# Side-chain substitutions in a nanobody against an Hpt domain-containing protein

The starting nanobody covered a helical surface of an Hpt domain-containing protein from Alphaproteobacteria, where nonpolar side chains lay beside charged ones. Every complex described here was modeled, and the binding outcomes are predictions rather than measurements.

Target sequence: MTERPDQAGRGKGKKMLTNGRTKRRQASKTEAADPAIFDRAQLHQYTAGNGALERELIGLFLGQFAPIRAQLDAAQSGDDWKFAAHTLKGSARSIGAPKIAALAERLETMGYPGPKRRKQAILSELDRAMAAFAMEAEKVVG

Starting nanobody sequence: QVQLVESGGGLVQVGGSLRLSCVVSGSSFDYILIGWYRQAPGKRREMVADIIQSGDTTYAGSVKGRFTISRDNAKKTSYLQMNNVKPEDTGVYYCRLLRRRSYWGQGTQVTVSS

Numbering runs sequentially along each chain, without an antibody scheme. Binder I32, L33 and L98 lay against a patch formed by target L62, M130, A131, A134 and M135. In CDR2, binder I52 and D56 met target R128, while R96 and S102 in CDR3 engaged target E138. Each design was compared with the parent sequence, meaning the best one up to that point.

## S to H at position 102

The assessment of S to H at position 102 was a predicted loss in affinity. In CDR3, binder S102 had hydrogen-bonded to target E138, including through the backbone. The histidine design could not be placed reliably, perhaps because a ring could not reproduce the serine's short-range geometry.

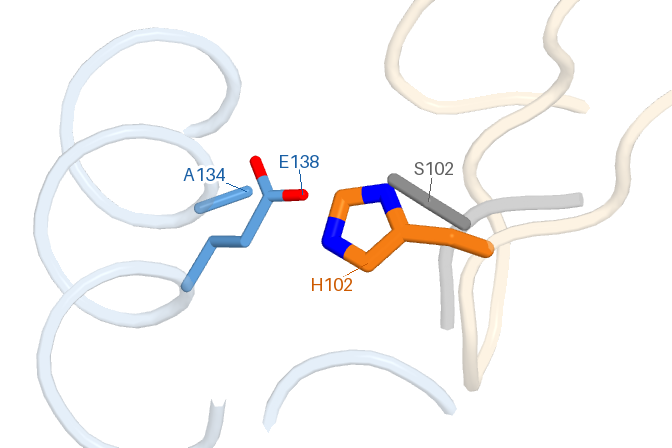
S to H at position 102 near target A134 and E138, with the old side chain gray, the new one orange and target residues blue. Throughout, dashed lines are the polar contacts of just the one model drawn; a bond that most other predictions lack is treated as absent in the text.

## L to V at position 33 and R to V at position 96

Following L to V at position 33 and R to V at position 96, the binder was predicted to bind less tightly. Binder L33, in CDR1, had rested on target M135, and binder R96 had formed a salt bridge with target E138. Valine is shorter than either, but no dependable complex emerged, and the two effects could not be separated.

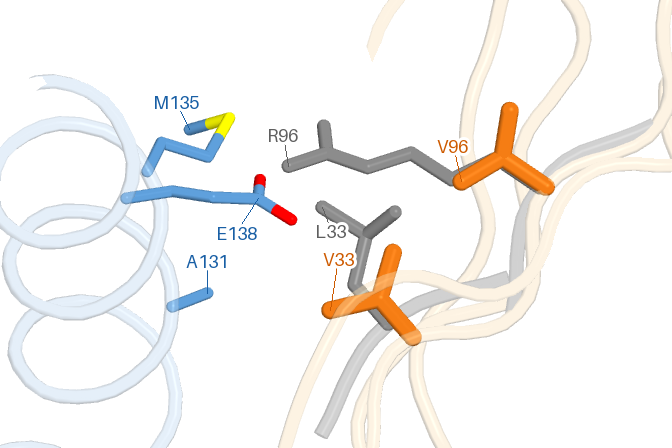
L to V at position 33 and R to V at position 96, overlaid on the parent pose near target A131, M135 and E138.

## S to N at position 54 and L to V at position 98

Together, S to N at position 54 and L to V at position 98 greatly improved predicted binding. In CDR2, asparagine packed against target D127, which serine had only grazed. In CDR3, valine kept little of leucine's contact with target A134, and binder R96 gained packing on target M135. Neither substitution could be credited alone, and both were carried forward.

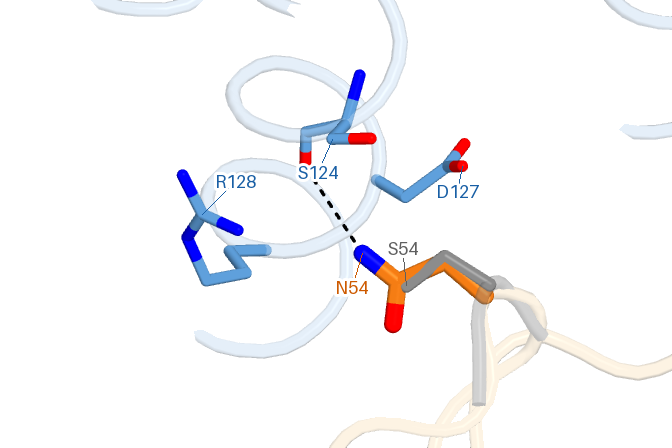
S to N at position 54 beside target S124, D127 and R128.

## R to I at position 96

With R to I at position 96, binding was expected to be better. Isoleucine gave up the salt bridge to target E138 but kept the contact with target M135, whose nonpolar side chain plausibly suited a hydrocarbon partner.

The pose also shifted, so the gain may not have been local. Binder I32 moved from target L62 and A134 to F65 and D127, binder L33 gained target A131, and binder N54 lost its packing on target D127. This design became the parent sequence.

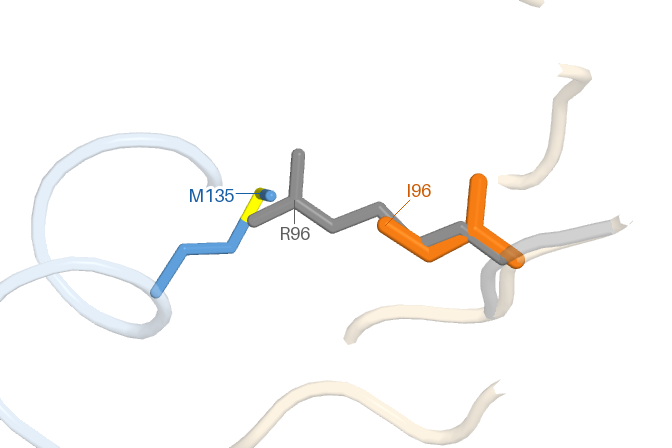
R to I at position 96 beside target M135, with the old binder overlaid on the new pose.

## T to A at position 57 and S to Q at position 102

Introducing T to A at position 57 and S to Q at position 102 produced a large decline in predicted binding. Binder T57, in CDR2, had only brushed target R128, whereas binder S102 had hydrogen-bonded to target E138. The serine seemed the likelier source of the loss, but the pair was not separated and its placement was uncertain.

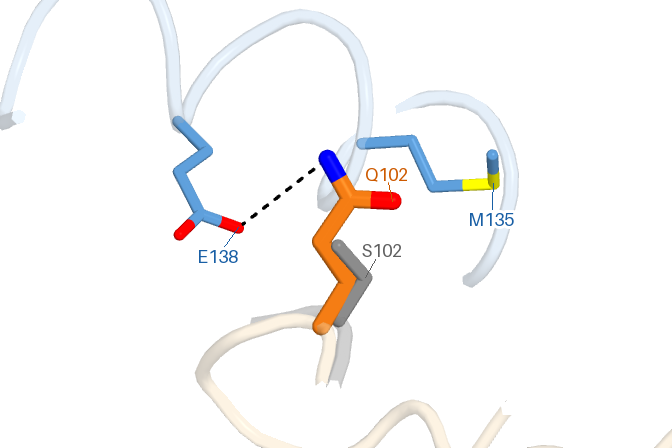
S to Q at position 102 near target M135 and E138.

## I to F at position 52

The prediction for I to F at position 52 was a large loss in affinity. Binder I52 had nestled against target S124, D127 and R128. The nanobody adopted a different pose, with phenylalanine on target H86 and G90, suggesting that the original site could not accommodate the ring.

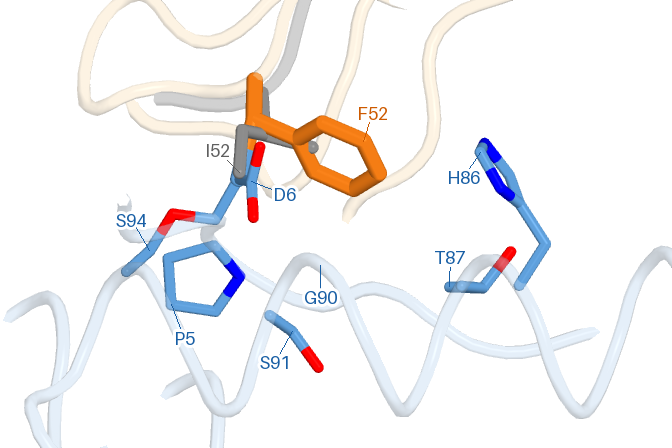
I to F at position 52 near target H86, T87 and G90, with the old binder overlaid on the new pose.

## D to H at position 56

After D to H at position 56, the binder was predicted to bind about as tightly as the parent sequence. Binder D56 had made a hydrogen bond to target S124 and a backbone hydrogen bond with target R128. Histidine kept the backbone interaction and exchanged the S124 bond for another to R128, apparently an even trade. The aspartate was retained.

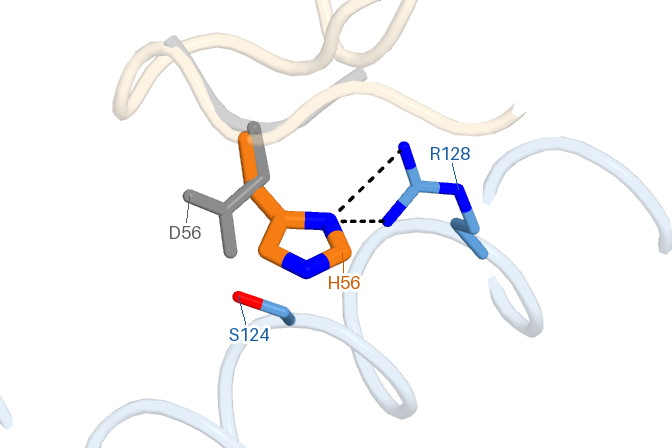
D to H at position 56 beside target S124 and R128.

## R to V at position 101

R to V at position 101 severely impaired predicted binding. Binder R101, in CDR3, had made only marginal contact with target A134, E138 and G142, and the valine design had no trustworthy placement. Such light contacts did not explain the loss, although removing a positive charge near E138 may have contributed.

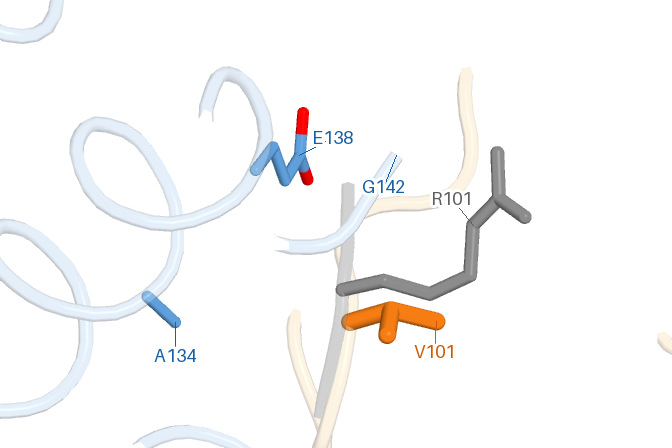
R to V at position 101 near target A134, E138 and G142.

## V to L at position 98

With V to L at position 98, binding was predicted to be much poorer. Binder V98 had by then settled against target A131 and M135, and restoring leucine left the complex poorly defined. The longer side chain probably crowded this helix face, indicating that valine mattered in this parent sequence.

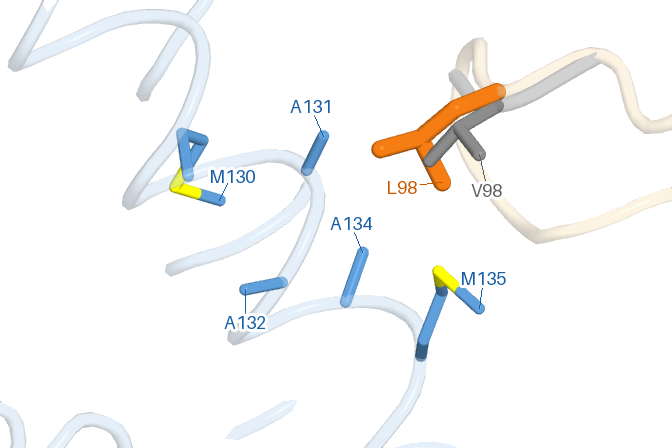
V to L at position 98, overlaid on the parent pose near target A131, A134 and M135.

## S to Y at position 102

Introducing S to Y at position 102 brought a steep decline in computed binding, and no credible pose was obtained. Tyrosine retains a hydroxyl but holds it much farther from the backbone, probably too far out to replace the serine's bond to target E138.

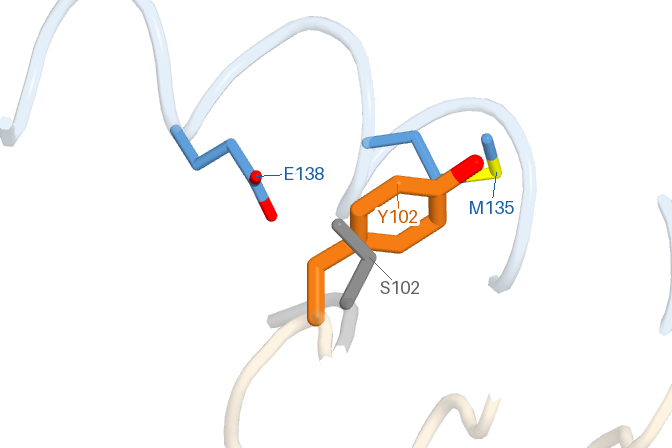
S to Y at position 102, overlaid on the parent pose near target M135 and E138.

## R to S at position 101 and S to L at position 102

The assessment of R to S at position 101 and S to L at position 102 was a large predicted loss in affinity. The pair removed both a positive charge near target E138 and the hydroxyl bonded to it. The binder's position was unresolved, and either substitution could have been responsible.

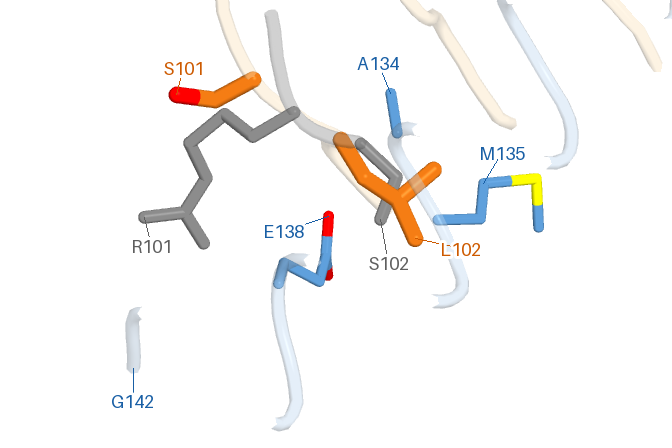
R to S at position 101 and S to L at position 102, overlaid on the parent pose near target M135, E138 and G142.

## S to K at position 102

Following S to K at position 102, the binder was expected to bind far less tightly. Lysine could in principle have paired with target E138 in place of the serine's hydrogen bond, yet no reliable arrangement appeared. Complementary charge seemed insufficient to offset its length.

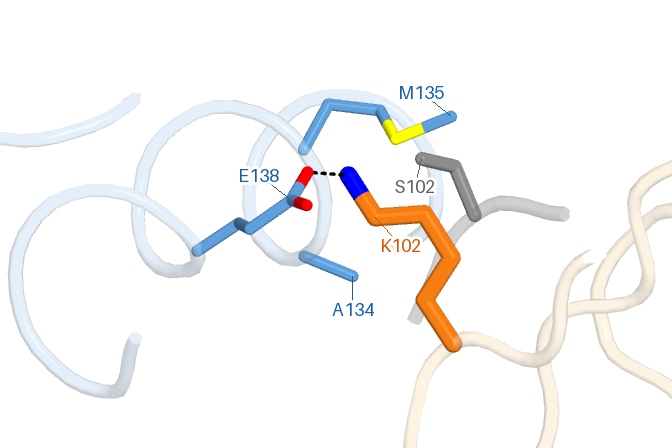
S to K at position 102 near target A134, M135 and E138.

## I to V at position 52

I to V at position 52 was predicted to improve binding. Valine, one carbon smaller, preserved the packing on target S124, D127 and R128. Binder Q53 gained packing and a hydrogen bond with target D127, and binder N54 bonded to the backbone of target Q120, while binder D56 lost its bond to target S124. The reduced bulk may have let CDR2 settle more favorably, and the substitution was carried forward.

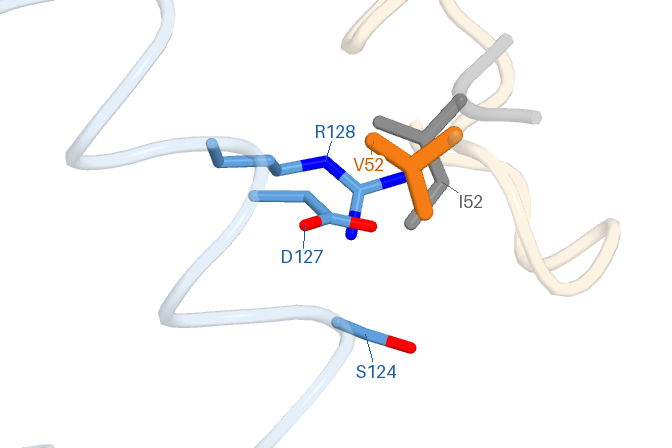
I to V at position 52 against target S124, D127 and R128.

## S to R at position 102

With S to R at position 102, modeled binding was much poorer. Arginine kept the backbone hydrogen bond with target E138, replaced the serine's other bond with a salt bridge, and packed on target M135. However, binder I96 and V98 both lost contact with that methionine. The added bulk apparently cost more in nonpolar packing than the ion pair returned.

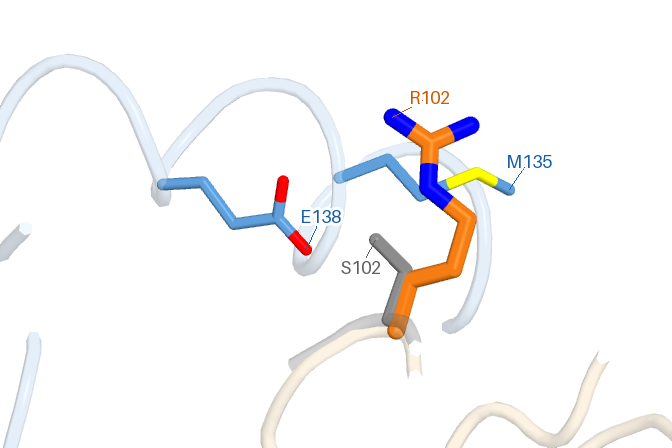
S to R at position 102 beside target M135 and E138.

## L to E at position 33

Introducing L to E at position 33 caused a sharp decline in predicted binding. Binder L33 had packed on target A131, and the glutamate design could not be positioned with confidence. Burying a carboxylate against an alanine methyl group would probably have been costly.

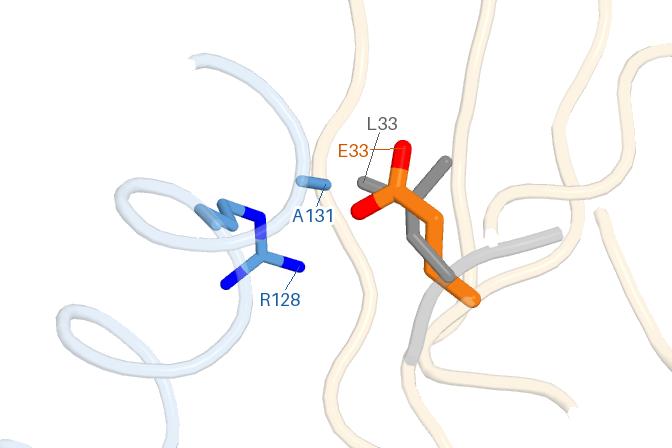
L to E at position 33, overlaid on the parent pose near target R128 and A131.

## V to F at position 98

The prediction for V to F at position 98 was a large loss in affinity. Phenylalanine kept the contact with target A131 and reached M130 and A134, but left M135. Binder I32 lost target M130, and binder D56 lost its salt bridge to target R128.

New contacts from binder Y37, D50 and D56, to target M135, R128 and S124 respectively, did not compensate. As with leucine, a side chain larger than valine appeared to disturb the fit.

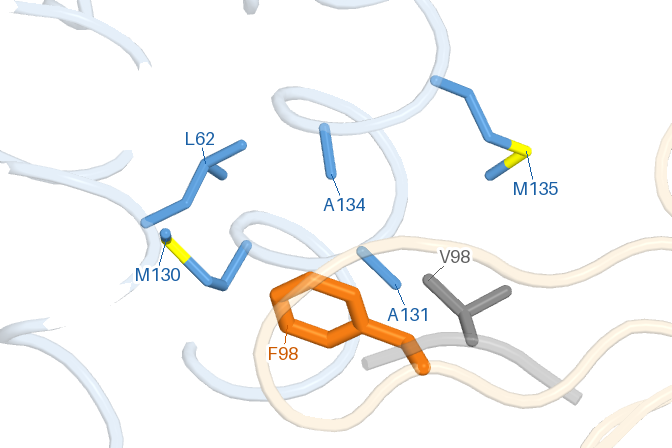
V to F at position 98 among target M130, A131, A134 and M135.

## Final design and interface preferences

The best design carried I to V at position 52, S to N at position 54, R to I at position 96 and L to V at position 98. It was predicted to bind far better than the starting nanobody, with a confidently modeled interface.

Final sequence: QVQLVESGGGLVQVGGSLRLSCVVSGSSFDYILIGWYRQAPGKRREMVADIVQNGDTTYAGSVKGRFTISRDNAKKTSYLQMNNVKPEDTGVYYCILVRRRSYWGQGTQVTVSS

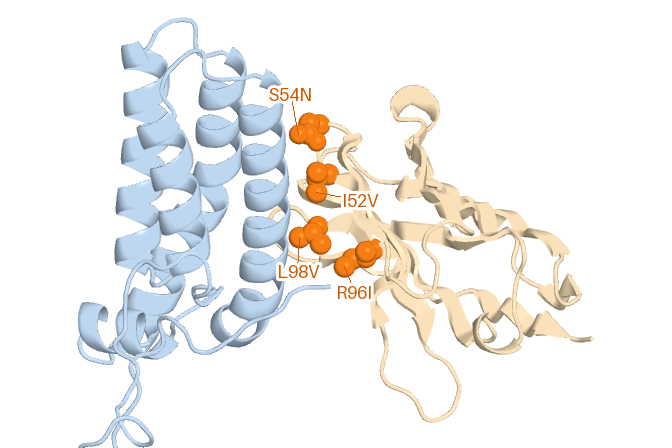
The final complex, with the target pale blue, the binder pale orange and side chains that differ from the start as orange spheres.

The predictions favored nonpolar side chains over the center of the site. Binder I32 covered target F65 and M130, binder L33 and V98 covered target A131, and binder I96, V98 and W104 covered target M135. Isoleucine was preferred to arginine at position 96, and valine to leucine or phenylalanine at position 98.

In CDR2, they favored a compact valine at position 52 surrounded by polar residues. Binder Q53 bonded to target D127, binder N54 to target Q120 and S124, and binder D50, D56 and T58 to target R128. Position 56 also tolerated histidine in an earlier parent sequence.

At target E138, they favored binder R101, which formed a salt bridge in the final model, and the small hydroxyl side chain of binder S102. The predictions argued against larger residues at positions 52, 98 and 102, a negative charge at position 33, and removal of the arginine at position 101, even where a substitution offered additional contacts.